# A nanobody against a pyridoxamine 5'-phosphate oxidase family protein

The surface covered by this nanobody was a helical stretch of the target, together with neighbouring strands and a short loop. It offered small alanines, branched aliphatic side chains, a few polar residues and backbone groups available for hydrogen bonding. The target is a pyridoxamine 5'-phosphate oxidase family protein from an Actinomycetota bacterium.

Target sequence: MMIELSKETVLETLDPAECRRLLSTAVVGRVGLVVGDLAYVLPVNYALAADLVVFRTAQGSAFDRLARDRALTFEIDHVDPGFHAGWSVMAIGWGIGLEDHIAPEALHALQLRPWGMGSIPGWVGIRIDELTGRRIIALPRGMP

Starting nanobody: EVQLVESGGGLVQAGGSLRLSCVASGIIFEDNLLAWYRQPPGNERDWVATIVNGNTEYADSVKGRFTVSRDNAKNTLYLQMNSLEPEDTATYYCWDLQDLIWGQGTLVTVSS

The predicted pose of the binder on its target:
């Protein structure tokens, strides 16, 4: 017998530990930054090392230069359209050029491969200052 | 406070072995990127090895001779150095990417 779930949904706030767990489960996210009056959102392949989100850039590109030494946002999500459920995690942090702190060869242990990069790769890390997350869940039918 | 403390350095003959330790306190140890560097006398620090989430990478000059590992229960990073050569003479440092800090270093001298 199939129990029909309620059409109502609830937003739950995720704690930082669950946000970190979810960050470890994805391989693509979106980096957000502001240039003038516009917000830009760019997809990146990433890896997580503790509270550092690491991604690669095309070295010397506008994105590469703009992602360093400034505040960045980073976002991942998952949507299950069949149940109108999903979650999102957003990080706010500081962009760091990792080449200034560690040999690029050392970062190969993260096993991070660039998507579509044809030029010399850059290495950027977002040192996370703040994590927030939300989950959409369906309420069971018949709850009081 | 965050600290990294290296130990295990010393004088060893060429062909010998040493095991270095780096004890960490006040850091996120699990899931962190931890690395070994070395600074030969009069030279820049050179990357030696990295460990993160069970993955390792090595500089070509030490590949096959050195092994990096860690014990999360003891917050300790290790470097097993085998088949040592005089060119391996250096002060060895551990490095914590999350906190961007170095240890104080431990001297390894390999005599011919």
């Amino acid at each position: 017998m199939m129990i029909e779930l309620s059409k109502e949904t609830v937003l739950e706030t995720l704690d930082p530990a669950e946000c970190r767990r979810l960050l470890s489960t994805a391989v693509v996210g979106r980096v957000g930054l502001v240039v003038g009056d516009l917000a830009y959102v760019l997809p990146v392949n990433y890896a997580l090392a503790a509270d550092l989100v690491v991604f690669r850039t095309a070295q010397g590109s506008a994105f590469d230069r703009l992602a360093r030494d400034r505040a960045l946002t980073f976002e991942i999500d998952h949507v299950d359209p069949g149940f109108h459920a999903g979650w999102s995690v957003m990080a706010i942090g500081w962009g760091i050029g990792l080449e200034d702190h560690i040999a690029p060869e050392a970062l190969h242990a993260l096993q991070l491969r660039p998507w579509g990069m044809g030029s010399i790769p850059g290495w950027v890390g977002i040192r996370i200052d703040e994590l927030t997350g939300r989950r959409i869940i369906a309420l069971p039918r018949g709850m009081p | 406070e965050v600290q990294l403390v290296e130990s295990g350095g010393g004088l060893v003959q060429a062909g010998g072995s040493l095991r270095l330790s780096c004890v960490a306190s006040g850091i996120i140890f699990e899931d962190n990127l931890l690395a070994w560097y070395r600074q030969p006398p009069g030279n820049e620090r050179d990357w030696v090895a990295t460990i993160v989430n069970g993955n390792t990478e090595y500089a070509d000059s030490v590949k096959g001779r050195f092994t990096v590992s860690r014990d999360n229960a003891k917050n300790t990073l290790y470097l097993q150095m085998n088949s040592l050569e005089p060119e391996d003479t250096a002060t060895y440092y551990c490095w914590d990417l999350q906190d961007l800090i170095w240890g104080q270093g431990t001297l390894v001298t390999v005599s011919s």

All structures and binding outcomes here were computed, and none was measured. Residues are numbered sequentially along each chain, without an antibody numbering scheme. Every change was made in the nanobody and judged against the parent sequence, meaning the best one so far.

At the start, the nanobody's framework residues Tyr37 and Trp47 lay against the target's Ile102 to Ala106. CDR2 followed the helix towards Gln111, while CDR1 and CDR3 met the loop at Ala50.

## Design 1: W95N and Q98G

The takeaway for W95N with Q98G was that predicted binding deteriorated. In CDR3, Trp95 had rested on the target's His101 and Ile102, while Gln98 had touched Ala50 and hydrogen-bonded to the Asp51 backbone. The variant had no reliable pose, plausibly because both replacements removed contact surface.

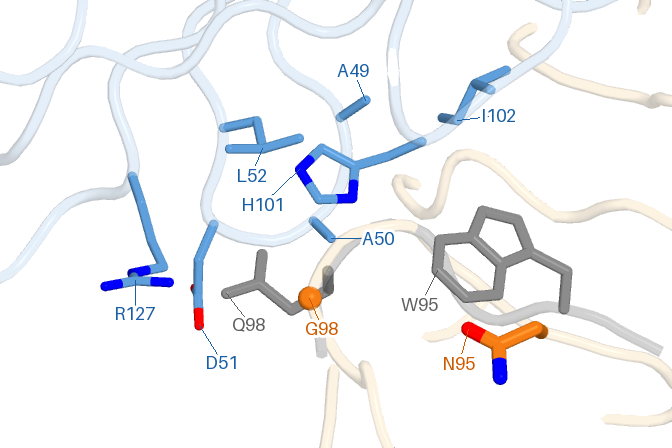
W95N and Q98G near the target's Asp51, His101 and Ile102, with old side chains gray, new ones orange and target residues blue. These views use one predicted model apiece and draw its polar contacts as dashes; a bond that most other predictions lack is treated as absent in the text.

## Design 2: D31N and L100F

For D31N with L100F, the model expected binding to rise sharply. Asn31 in CDR1 kept the backbone-to-backbone hydrogen bond with the target's Ala50 and added a bond to that backbone, as an amide side chain can. In CDR3, Leu100 had touched only the target's His101, whereas the broader phenylalanine also reached Ile96 and Leu98.

Either change could have outweighed the losses elsewhere, which included the nanobody's Gln98 bond to the target's Asp51. Both were carried forward.

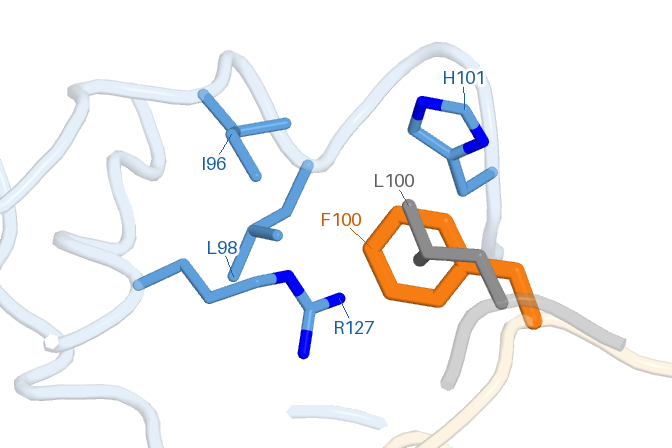
L100F beside the target's Ile96, Leu98 and His101.

## Design 3: Q98T and F100I

The computed verdict on Q98T with F100I was strongly destabilizing for binding. The nanobody's Gln98 had touched the target's Ala50 and bonded through its own backbone to Arg127, while Phe100 had covered the patch around Ile96. No convincing complex emerged, perhaps because the shorter, β-branched replacements fitted CDR3 poorly.

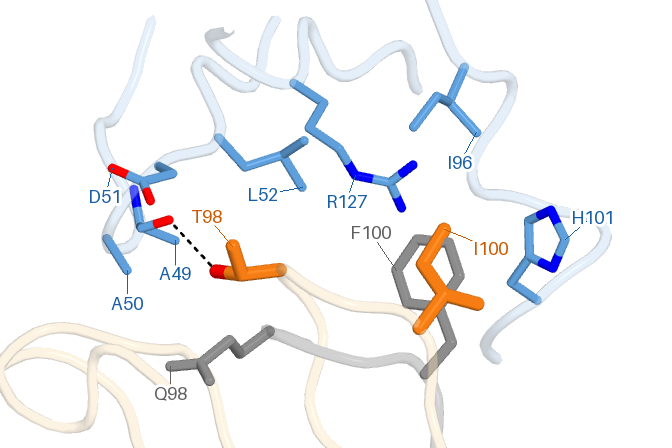
Q98T and F100I near the target's Ala50, Ile96, His101 and Arg127.

## Design 4: L33F and T56A

With L33F and T56A, predicted binding deteriorated badly. Leu33 in CDR1 had leaned on the target's Leu110, and Thr56 in CDR2 had only grazed Ala109. The model could not place the variant with confidence, and these modest contacts did not explain why.

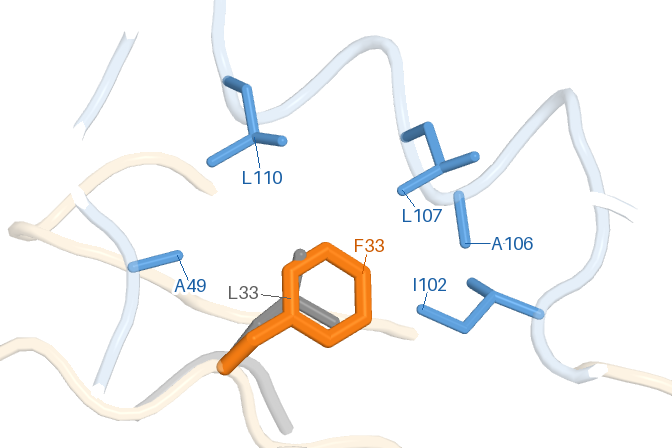
L33F near the target's Ile102, Ala106, Leu107 and Leu110.

## Design 5: N53Y and F100N

For N53Y with F100N, the model expected binding to fall steeply. Asn53 in CDR2 had hydrogen-bonded to the target's Leu48 backbone, a geometry that bulky tyrosine would probably not reproduce. A small polar asparagine also seemed a poor cover for the target's Ile96 and Leu98. No dependable pose remained.

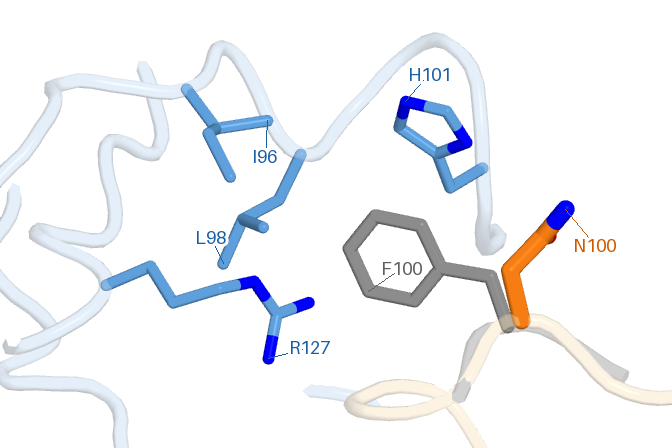
F100N, laid onto the parent's pose, beside the target's Ile96, Leu98 and His101.

## Design 6: F29Y and F100D

F29Y with F100D was predicted to be strongly destabilizing for binding, and the docking became uncertain. Phe29 in CDR1 had no steady target contact. Suspicion therefore fell on Asp100, which would bring a charge to the target's hydrophobic Ile96 and Leu98, although its effect was not isolated.

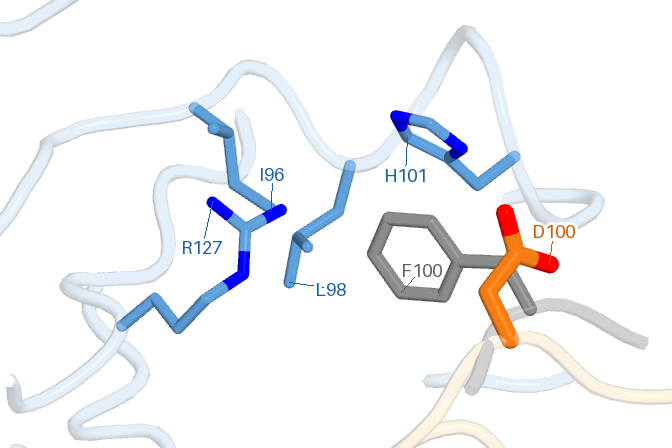
F100D beside the target's Ile96, Leu98 and His101.

## Design 7: N31M and N32L

The takeaway for N31M with N32L was a large drop in predicted binding. The nanobody's Asn31 had hydrogen-bonded to the target's Ala50 backbone, which Asn32 only brushed. Methionine could not supply the amide's bonding, and the larger side chains may have crowded the loop. The complex was left poorly defined.

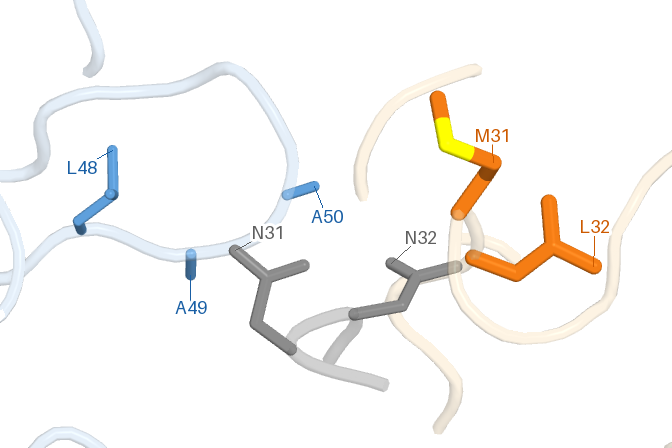
N31M and N32L, laid onto the parent's pose, near the target's Leu48, Ala49 and Ala50.

## Design 8: T50V and Q98D

For T50V with Q98D, the model expected much weaker binding and found no trustworthy pose. Thr50 in CDR2 had touched the target's Ala106 and Ala109 and bonded to the Ala106 backbone. Valine kept its shape without the hydroxyl. Asp98, meanwhile, would bring a negative charge near the target's Asp51, so either could have been responsible.

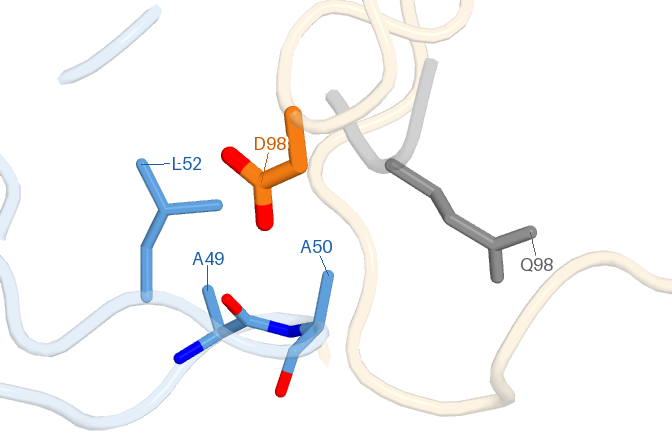
Q98D, laid onto the parent's pose, near the target's Ala49, Ala50 and Leu52.

## Design 9: L33E and F100V

The computed verdict on L33E with F100V was heavily destabilizing. Glutamate introduced a charge where the nanobody's Leu33 had met the target's Leu110, and valine was probably too short to span the patch under Phe100. The model settled on no clear arrangement.

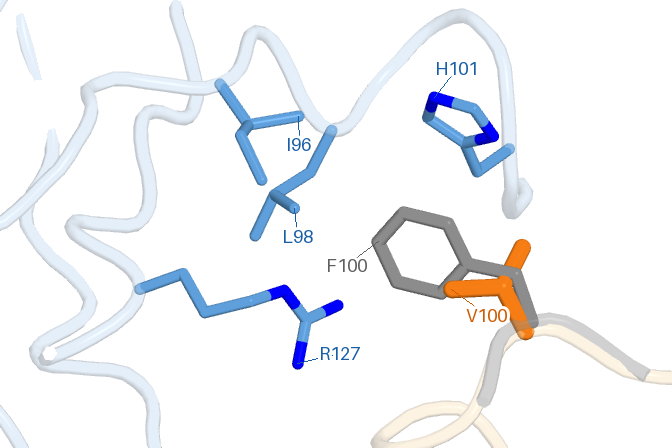
F100V, laid onto the parent's pose, beside the target's Ile96, Leu98 and His101.

## Design 10: N55D and E57D

With N55D and E57D, predicted binding deteriorated severely, leaving no credible pose. In CDR2, Asn55 had bonded to the target's Ala109 backbone and touched Gln111, while Glu57 lay along His108 and Ala109. Aspartate lacks asparagine's hydrogen-bond donor and glutamate's reach, and either loss may have mattered.

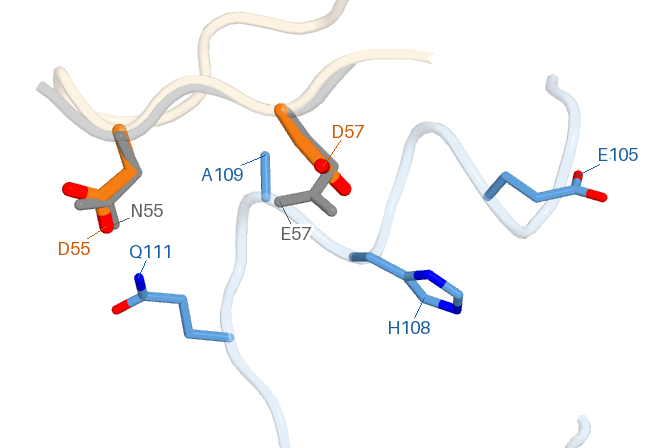
N55D and E57D, laid onto the parent's pose, near the target's His108, Ala109 and Gln111.

## Design 11: L33F and F100Y

For L33F with F100Y, the model expected binding to fall a long way. The changes enlarged the nanobody's side chain facing the target's Leu110 and added a hydroxyl to the ring covering Ile96 and Leu98. Burying that hydroxyl could have been costly, but without a firm pose the two effects could not be separated.

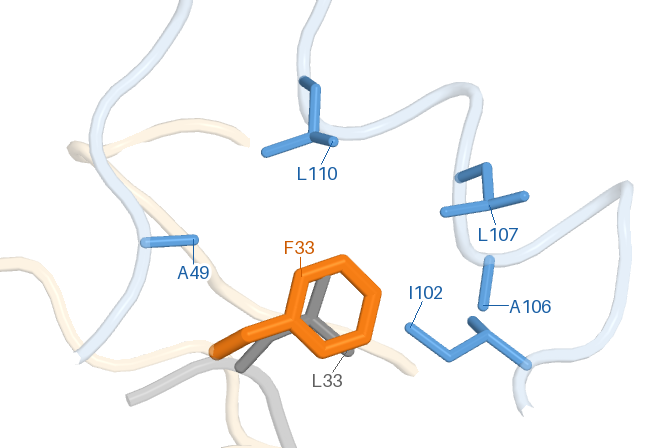
L33F near the target's Ile102, Ala106, Leu107 and Leu110.

## Design 12: L97F and F100I

L97F with F100I was computed to be strongly destabilizing for binding. Leu97 in CDR3 had sat against the target's Ala49, where a rigid ring may have lacked room. Isoleucine again replaced the broad face of the nanobody's Phe100, and again the placement was unreliable.

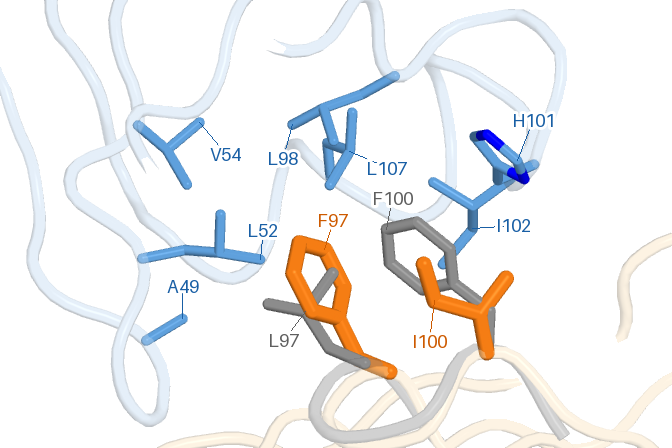
L97F and F100I near the target's Ala49, Leu52, Leu98 and His101.

## Design 13: N32V and F100M

The takeaway for N32V with F100M was that predicted binding improved. The nanobody's Val32 only skimmed the target's Ala50, as asparagine had. Met100 kept the target's Ile96 and His101 but gave up Leu98.

Flexible methionine may have let CDR3 settle, since Leu97 moved from the target's Ala49 to Ile102 and Gln98 regained its bond to the Asp51 backbone. The nanobody's Thr50 lost its bond to Ala106. Neither change could be credited alone, and both were kept.

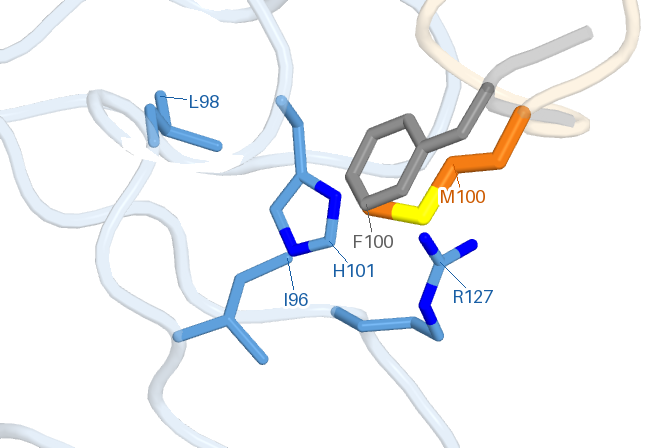
F100M beside the target's Ile96, Leu98 and His101.

## Design 14: F29L and L33F

For F29L with L33F, the model expected binding to rise. Position 29 of the nanobody still made no steady target contact. Where Leu33 had met only the target's Leu110, Phe33 spread across Ile102, Ala106, Leu107 and Leu110, a hydrophobic face suited to a ring. The nanobody's Leu97 also gained the target's Leu98, while Thr50 lost Ala109.

Since L33F had appeared in two much poorer designs, its value probably depended on context. Leu29, Val32 or Met100 may have accommodated it, or its earlier partners may have caused those losses. Both changes entered the parent sequence.

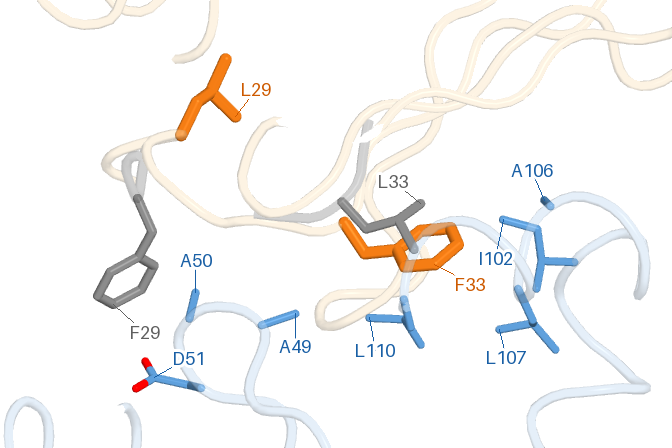
F29L and L33F, with the target's Ala50, Ile102, Ala106, Leu107 and Leu110.

## Design 15: T50S and E57V

The computed verdict on T50S with E57V was sharply destabilizing. Serine removed a methyl group from the nanobody's Thr50, which had rested on the target's Ala106. Valine probably could not follow Glu57 along the target's His108 and Ala109. No well-defined complex resulted.

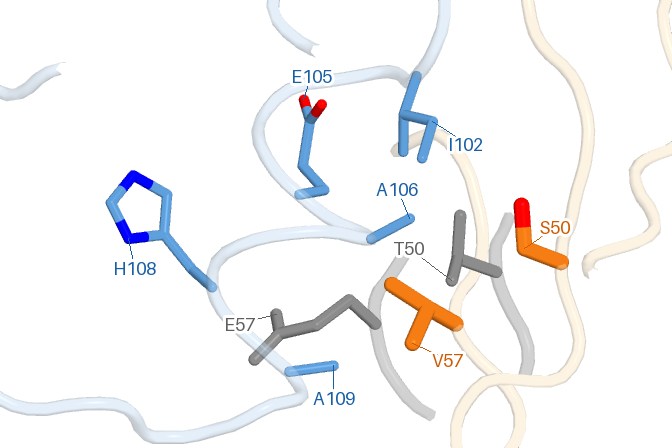
T50S and E57V near the target's Ala106, His108 and Ala109.

## Design 16: F33E and V52I

With F33E and V52I, predicted binding deteriorated greatly and the pose became doubtful. Glutamate put a charge against the hydrophobic face that the nanobody's Phe33 had covered, the likelier problem. Isoleucine also added bulk where Val52 in CDR2 had fitted against the target's Ala109 and Leu110.

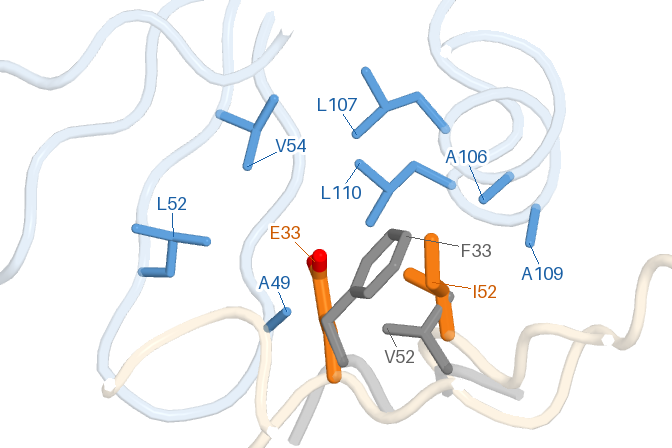
F33E and V52I, laid onto the parent's pose, near the target's Leu107, Ala109 and Leu110.

## Design 17: T50I and N55G

For T50I with N55G, the model expected binding to fall steeply and offered no secure placement. Isoleucine may have crowded the target's Ala106. Glycine removed the nanobody's Asn55 side chain, which had touched Ala109 and Gln111 and bonded to the Ala109 backbone.

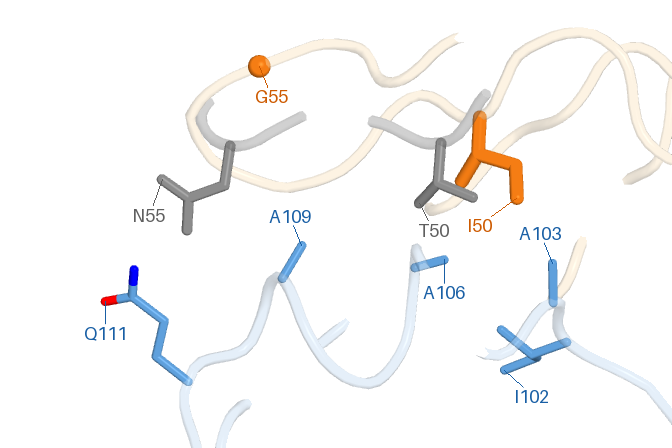
T50I and N55G near the target's Ala106, Ala109 and Gln111.

## What the predictions favored

Design 14 was the best overall, with a confidently modelled interface and far better predicted binding than the start. It carried F29L, D31N, N32V, L33F and L100M.

Final nanobody: EVQLVESGGGLVQAGGSLRLSCVASGIILENVFLAWYRQPPGNERDWVATIVNGNTEYADSVKGRFTVSRDNAKNTLYLQMNSLEPEDTATYYCWDLQDMIWGQGTLVTVSS

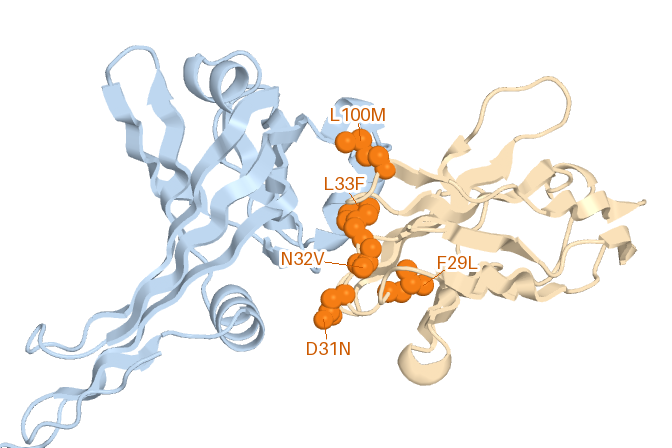
The final complex, with the target pale blue, the nanobody pale orange and the side chains that differ from the start as orange spheres.

The predictions favored a hydrophobic centre against the target's helical surface. In the final CDR1 setting, Phe33 covered Ile102 through Leu110, supported by the nanobody's Tyr37, Trp47, Thr50 and Val52. In CDR3, Trp95 and Leu97 gathered around the target's His101, and position 100 suited a sizeable nonpolar side chain, methionine or phenylalanine, reaching Ile96.

Around that centre, the model favored hydrogen bonds to the target's backbone: the nanobody's Asn31 to Ala50, Asn53 to Leu48, Asn55 to Ala109 and Gln98 to Asp51. The long Glu57 side chain stayed along the target's His108.

The predictions argued against charge at nanobody positions 33 and 100, polar or β-branched residues at 100, shortening Glu57, Trp95 or Gln98, and replacing Thr50 or those asparagines. Because the changes always came in pairs, each of these preferences remained an inference.